The binder covers a mostly helical surface of an acyl carrier protein from Streptosporangiales, where exposed hydrophobic side chains lie among acidic residues and arginines. All structures and outcomes here are computed predictions, with no affinity measurement behind them.

Target sequence: MSDKEIFEELRSIYAHLLAVDPATLTMDTDLRRDLEVDSLDLAEVARAAEERFGCSLDFDLAIRLRTVADAVALVRAAADRDLPVRAG

Starting minibinder, 94 residues: SSLEERLEKVRELAEQNPEAKREVEEVERRYERGEISDEELFEEMAKAVNRAFFLYAIDTGDEAARRQARRVQGILLELWEEAGGDDEGARYFQ

This is the structural model for those sequences.
Amino acid sequence: MSDKEIFEELRSIYAHLLAVDPATLTMDTDLRRDLEVDSLDLAEVARAAEERFGCSLDFDLAIRLRTVADAVALVRAAADRDLPVRAG
Amino acid sequence: SSLEERLEKVRELAEQNPEAKREVEEVERRYERGEISDEELFEEMAKAVNRAFFLYAIDTGDEAARRQARRVQGILLELWEEAGGDDEGARYFQ
């Protein structure tokens, strides 16, 4: 998946789980400062992202993310490592 | 607070969550084998407990479980700060 596709899926997840207006989200959005989320919120997003992308995300890295761009990079790295067909 | 006091508090939290208890016991086994230093022990146990409560709350979707996970997070943050932990680590519990 491209970074743009990952970003669009994450934007949908953020909007749904965090009740934020997706139109306000950019790659530079600071997750904790701009969206006022805590570690539990980030863990929920990470779990939803694992389901959406078919990958495993490192919990420690997921809750230490700063920006949306960092989240896109985390997902891309995990998808490359975990490949959607690892169970098959 | 001493390392032992902080570890005791983390173990008490772990007793409230079966996954947390299992992970803490694994961390302690690694410590006993010399794979984890004294300095790493508290951090590893605290992270394991935090993760277990978060995942339980997320998996059940229960509001009481979410409140518990945030309460545990707050306790772990206090212990982290008492240990002299850095800001990067503190973010893990915020």

Binder helix 3 lays Phe54 against target Ser39, Leu40 and Phe59, and Ile58 against target Leu40, Ala43, Glu44 and Arg47. From binder helix 4, Arg66 and Arg70 form salt bridges with the target's acidic cluster of Asp38, Asp41 and Glu44. In binder helix 5, Tyr92 rests on target Ile63 and hydrogen-bonds to target Asp60. All mutations are in the binder, and each mutant is built from and compared with the reference, the best design so far.

With I58D/R70H/Q73F/Y92N, predicted affinity for the target falls. The mutant cannot be placed reliably, so any explanation rests on the old contacts. Binder Asp58 would bring a negative charge near target Leu40 and Glu44, and the shorter, mostly neutral His70 is unlikely to sustain the bridges to target Asp38 and Asp41. The starting design remains the reference.

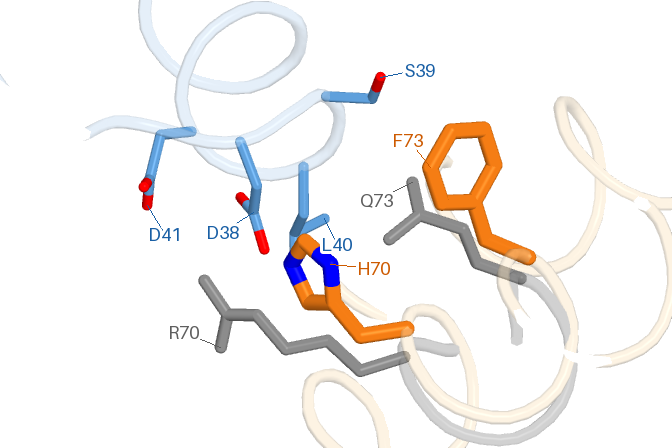
Q73F and R70H overlaid on the reference pose near target Asp38, Ser39, Leu40 and Asp41, with old side chains gray, new ones orange and target residues blue. Only one of the repeated predictions is pictured each time, with dashes for its possible hydrogen bonds; the text counts only contacts that most of the models share.

F54E/I58K/Q73R/F93Y against the reference gives a large predicted advantage to the reference. No dependable bound arrangement emerges. Binder Phe54 and Ile58, which both cover target Leu40, become charged, and the cost of burying those charges is a plausible cause. Binder Gln73 and Phe93 have only marginal contacts to lose.

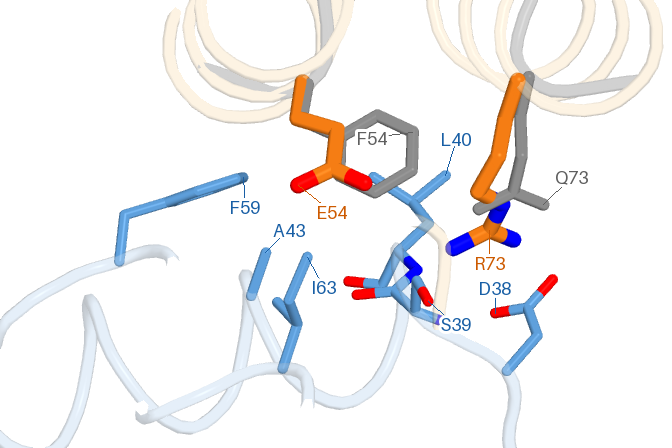
Q73R and F54E overlaid on the reference pose near target Ser39, Leu40 and Phe59.

R51K/D62L/Q73L/E81L is predicted to be a large improvement. In helix 3, binder Lys51 still lies against target Phe59 but lacks the arginine's salt bridge to target Asp60. In helix 4, Leu73 settles onto target Ser39, which the glutamine only grazes. Binder Phe54 gains contact with target Ile63, while Gln94 loses its backbone hydrogen bond to target Arg32. Binder positions 62 and 81 make no lasting contact before or after. Added nonpolar packing may help, but no single mutation can be credited. All four are carried forward in the new reference.

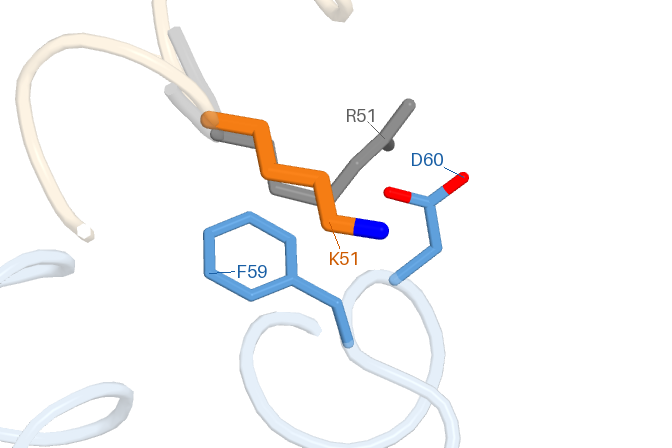
R51K beside target Phe59 and Asp60.

With F54L/I58R/T60S/R70E introduced, modelled affinity drops sharply. Binder Leu54 misses target Ala43 and Ile63, which the phenylalanine reaches. Binder Arg58 hydrogen-bonds to the backbone of target Ala43, but leaves target Leu40 and sits close to the positive target Arg47. Binder Glu70 gives up the arginine's bridges and faces target Asp38. Repulsion at both sites probably outweighs the new contact of binder Ala57 with target Leu40.

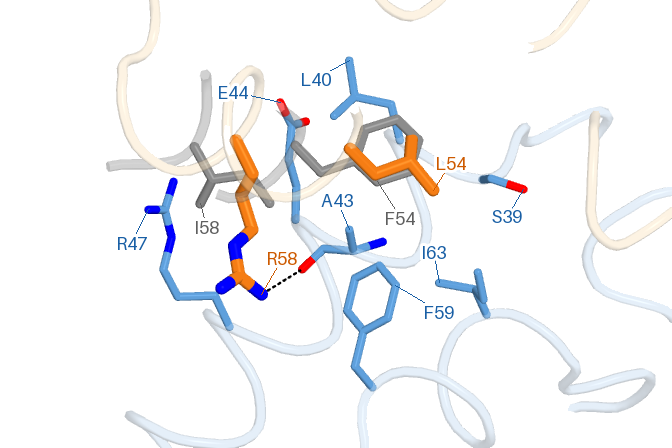
I58R and F54L among target Leu40, Ala43, Arg47 and Phe59.

On this prediction, K47Y/E88Y/Y92S would make binding much weaker, and the mutant's position is uncertain. It removes the positive binder Lys47 from beside target Arg64, but also the Glu88 carboxylate that pairs with that arginine. Binder Ser92 is presumably too small to replace the tyrosine's packing on target Asp60, Ile63 and Arg64.

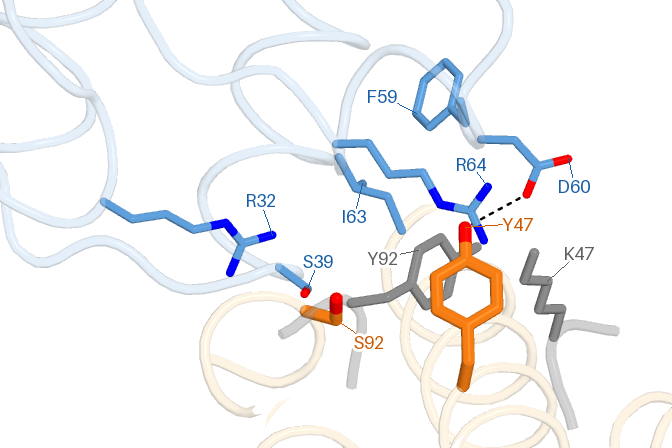
Y92S and K47Y with target Asp60, Ile63 and Arg64.

With E43D/K47R/L55Y, the binder is expected to grip the target far less well. The shorter binder Asp43 loses the glutamate's salt bridge to target Arg64, and Phe54 parts from target Ile63. However, binder Arg47 gains a bridge to target Asp60, and Tyr55 touches target Phe59 as well as target Arg47. These mixed changes do not explain so large a decline.

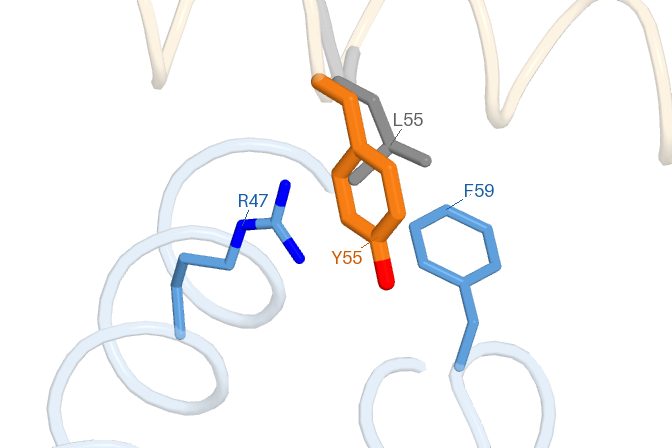
L55Y beside target Arg47 and Phe59.

With K47L/A69V/R91Y/Q94V, computed affinity falls steeply. Binder Tyr91 loses the backbone hydrogen bond to target Arg32, although the backbone of the terminal Val94 now bonds to target Arg32 and Ser39. Binder Val69 meets target Leu40 as Ile58 leaves it, and binder Lys51 comes off target Phe59. The new contacts may come at the expense of the seating of helix 3.

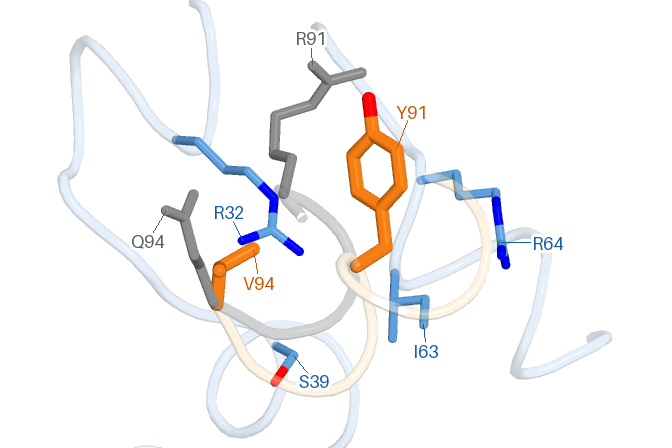
R91Y and Q94V with target Arg32, Ser39, Ile63 and Arg64.

Between R66K/Y92I/Q94N and the reference, predicted binding strongly favors the reference. Binder Lys66 preserves the contacts with target Leu40 and Glu44, and Asn94 adds backbone hydrogen bonds to target Arg32 and Ser39. Binder Ile92 still touches target Ile63 and Arg64 but, lacking the ring and hydroxyl, no longer engages target Asp60. That loss may contribute, as may the separation of binder Phe54 from target Ile63.

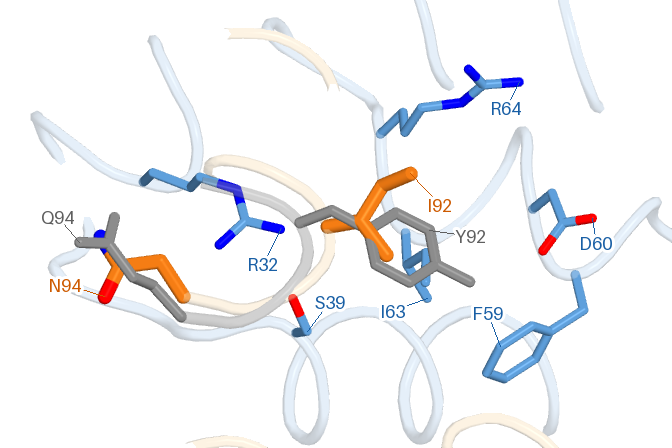
Y92I and Q94N with target Arg32, Ser39, Asp60 and Ile63.

E43Q/R66K/R70D/R91H is likely a major setback, and no trustworthy complex is predicted. Binder Asp70 would confront target Asp38 and Asp41 with their own charge, while the neutral Gln43 cannot form a salt bridge with target Arg64. Poorer charge matching is a reasonable inference.

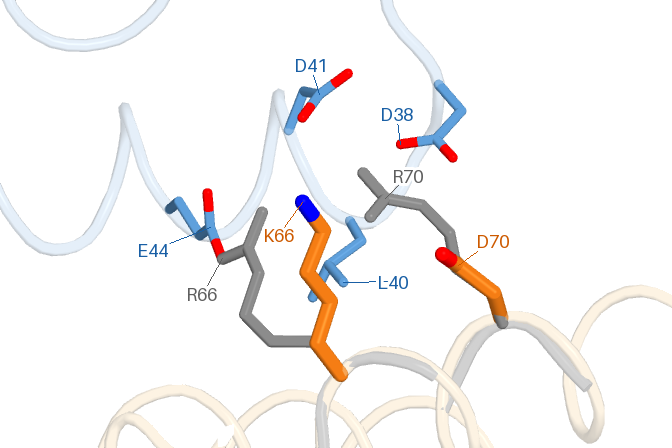
R66K and R70D overlaid on the reference pose near target Asp38, Leu40, Asp41 and Glu44.

Once D59I/R66Q/R91D/Q94L is introduced, predicted affinity declines greatly. Binder Ile59 cannot keep the aspartate's salt bridge to target Arg47, and Gln66 stays on target Leu40 without bridging to target Glu44. Binder Asp91 loses the backbone bond to target Arg32, and Phe54 loses target Ile63. Removing charge pairs around the hydrophobic patch probably accounts for part of the decline.

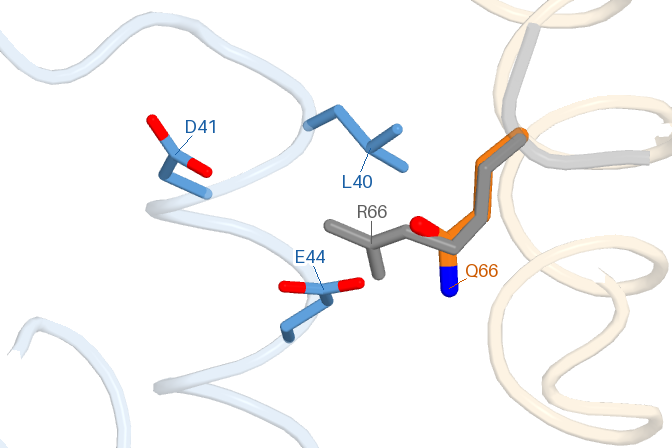
R66Q beside target Leu40, Asp41 and Glu44.

As modelled, L55W/D59W/Y92T would weaken binding substantially. Binder Trp55 lies against target Arg47 as the leucine does, but Trp59 only brushes that arginine, forfeiting the salt bridge. Binder Thr92 retains the backbone bond to target Ser39 and none of the contacts with target Asp60, Ile63 or Arg64. Extra aromatic bulk on helix 3 apparently cannot compensate.

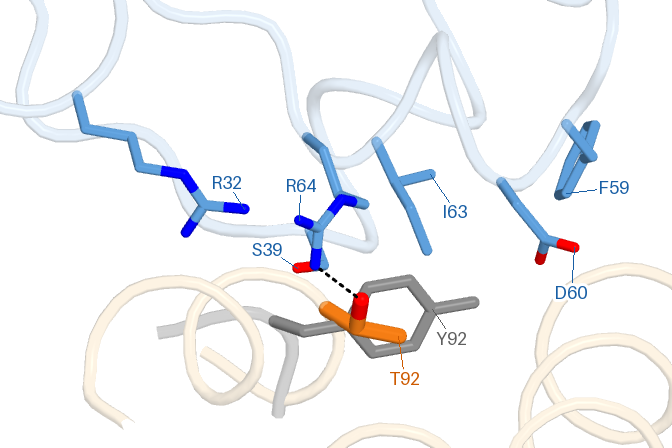
Y92T with target Ser39, Asp60, Ile63 and Arg64.

With S37D/E44A/N50Q, the binder is predicted to grip the target better. Binder positions 37, in a loop, and 44, in helix 3, have no persistent contact in either form. Binder Gln50 skims target Ser39 where the asparagine skims target Phe59 and Ile63, and binder Phe54 loses target Ala43 and Ile63. The contacts do not explain the gain, though alanine and glutamine may stabilize the helix. This mutant becomes the reference.

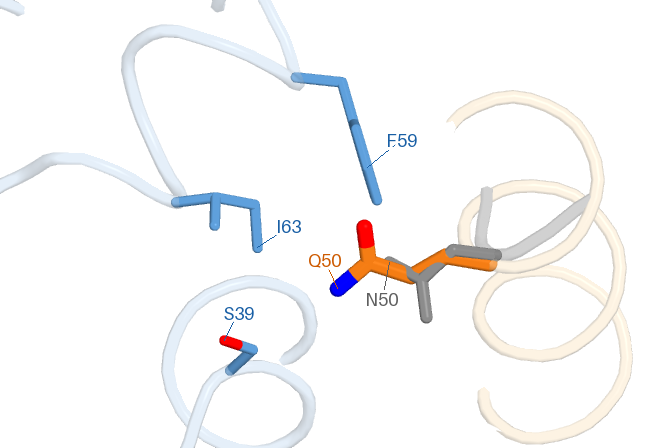
N50Q near target Ser39, Phe59 and Ile63.

With R70N/R91D/Q94N, expected affinity falls a long way. Binder Asn70, short and neutral, loses the bridges to target Asp38 and Asp41 and scarcely reaches target Leu40. Binder Asp91 keeps the backbone bond to target Arg32 and adds one to target Ser39, while the binder's last residue stays peripheral. The contacts point to the loss of binder Arg70, although that change is not tested alone.

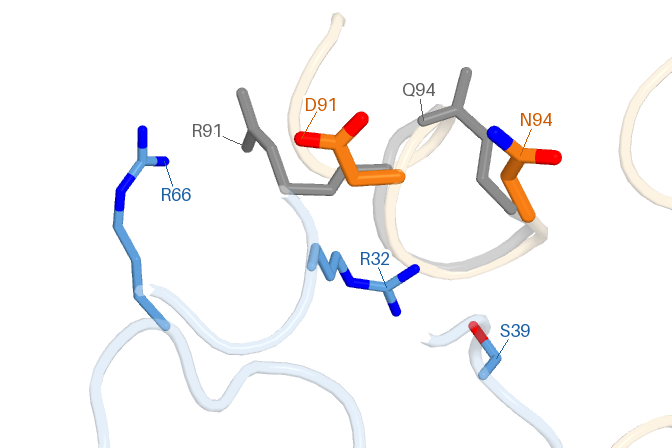
R91D and Q94N with target Arg32, Ser39 and Arg66.

F54L/R66E/E88D/R91E versus the reference leaves the computed advantage with the reference. Binder Leu54 keeps the phenylalanine's partners, and Glu91 turns a like-charge approach to target Arg66 into a salt bridge. However, binder Glu66 loses the bridges to target Asp41 and Glu44, and the shorter Asp88 no longer reaches target Arg64. These losses seem to outweigh the new pairing.

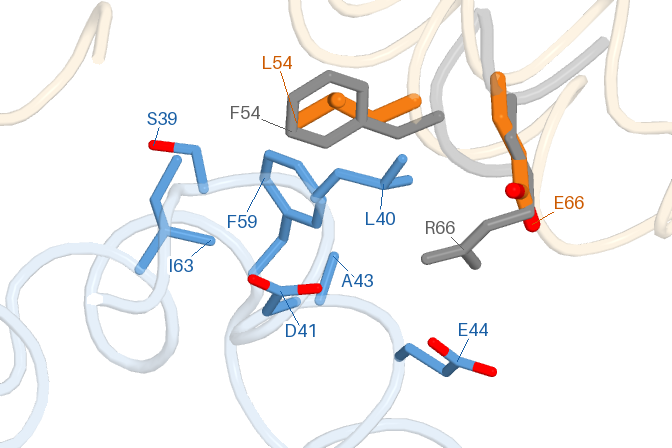
F54L and R66E among target Leu40, Asp41, Glu44 and Phe59.

I58V/D59H/R70W is predicted to be a severe setback. The smaller binder Val58 falls short of target Leu40, and His59 loses the bridge to target Arg47. Binder Trp70 covers target Asp38 and Leu40 but offers no countercharge. The links from binder Lys47, Glu88 and Arg91 to target Asp60, Arg64 and Arg32, respectively, also disappear, suggesting a disturbance across the interface.

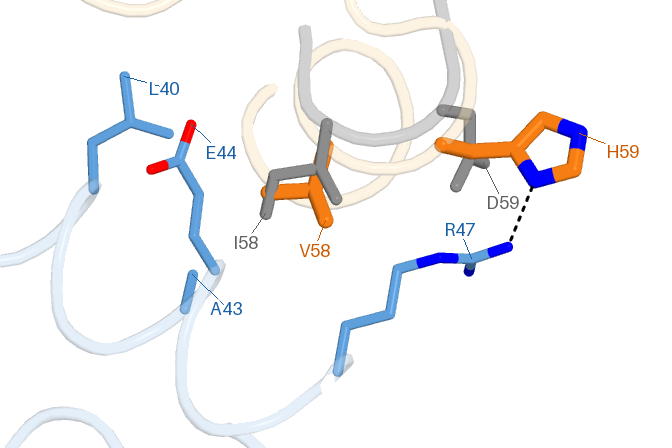
I58V and D59H with target Leu40, Ala43, Glu44 and Arg47.

With K47R/K51M/R66H/R91S in place, modelled affinity decreases. Binder Arg47, Met51 and Ser91 maintain the links to target Asp60, Phe59 and Arg32, respectively. Binder His66 stays on target Leu40 but replaces the salt bridges with a hydrogen bond to target Glu44, probably a poorer match for the acidic cluster. Packing also shifts, with binder Phe54 trading target Phe59 for Ile63, so the cause is uncertain.

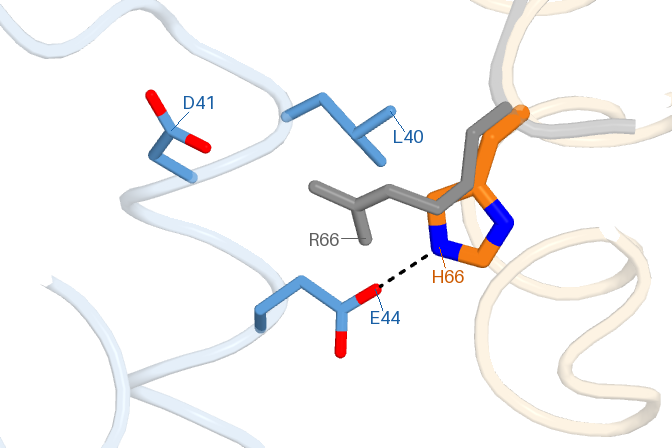
R66H beside target Leu40, Asp41 and Glu44.

By this calculation, F54L/L55E/R70E would make binding far weaker. Binder Glu70 again faces target Asp38 with a like charge in place of the arginine's bridges. Binder Leu54 and Lys51 both leave target Phe59, which meets the charged binder Glu55 instead, and binder Lys47 loses its bridge to target Asp60. Repulsion and poorer hydrophobic cover may both contribute.

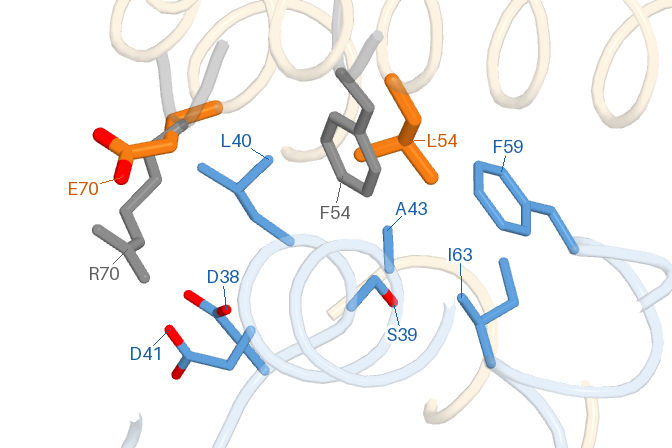
F54L and R70E with target Asp38, Leu40, Asp41 and Phe59.

With L55D/R66T/Y92M, the binder's predicted grip is much worse, and its placement is unresolved. Binder Thr66 lacks the length and charge to bridge to target Asp41 and Glu44, and Met92 has no hydroxyl to offer target Asp60. Either change could matter, whereas binder Leu55 has only a glancing contact with target Arg47 to lose.

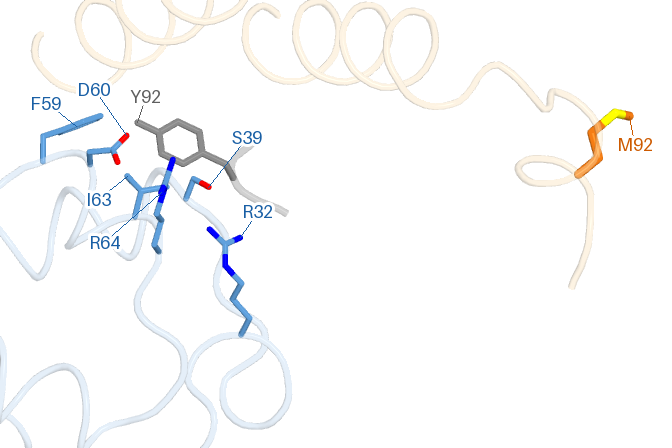
Y92M overlaid on the reference pose near target Ser39, Asp60, Ile63 and Arg64.

With F54G/Y92K/F93E, computed affinity falls heavily, and no convincing complex is obtained. Binder Gly54 has no side chain to cover target Leu40 and Phe59 and may also loosen helix 3. Binder Lys92 would put a positive charge where the tyrosine ring meets target Ile63 and Arg64, and Glu93 removes a further aromatic residue from binder helix 5.

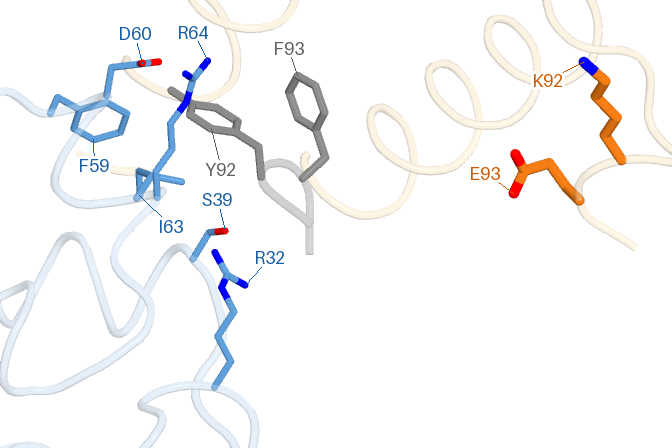
Y92K and F93E with target Ser39, Asp60, Ile63 and Arg64.

The best design overall combines R51K/D62L/Q73L/E81L with S37D/E44A/N50Q. It is predicted to bind far better than the starting design, and its interface is modelled with confidence.

Final sequence: SSLEERLEKVRELAEQNPEAKREVEEVERRYERGEIDDEELFEAMAKAVQKAFFLYAIDTGLEAARRQARRVLGILLELWLEAGGDDEGARYFQ

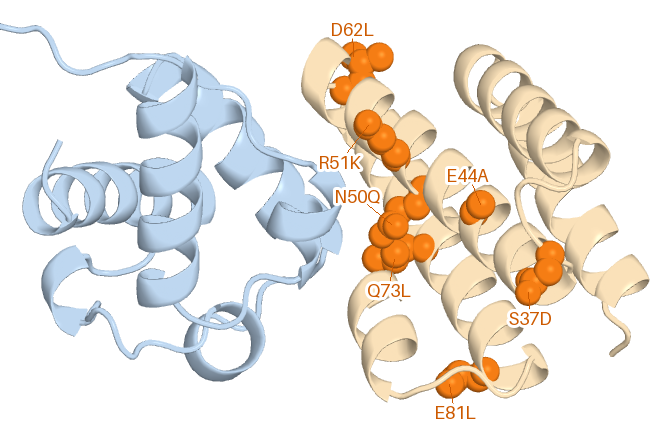
The final complex, with the target pale blue, the binder pale orange and side chains that differ from the start as orange spheres.

The predictions favor a hydrophobic center surrounded by matched charges, although every mutant combines several mutations and individual roles are therefore inferred. At the center, they favor an aromatic binder Phe54 over target Leu40 and Phe59, and a branched, nonpolar Ile58 spanning target Leu40 to Arg47. Binder Tyr92 supplies both a ring for target Ile63 and a hydrogen bond to target Asp60. Around these, the long, positive binder Arg66 and Arg70 suit target Asp38, Asp41 and Glu44, while the acidic binder Asp59 and Glu88 pair with target Arg47 and Arg64. Binder Lys47, Lys51, Leu73 and the backbone of Arg91 add supporting contacts.

Both predicted gains leave the central residues and the binder's Asp59, Arg66, Arg70 and Glu88 in place, changing positions at the edge of the interface or away from it. The predictions argue against charging or shrinking binder positions 54 and 58, replacing Tyr92, facing the target's acidic cluster with neutral or acidic side chains, and exchanging the salt bridges of binder positions 59, 70 and 88 for bulk.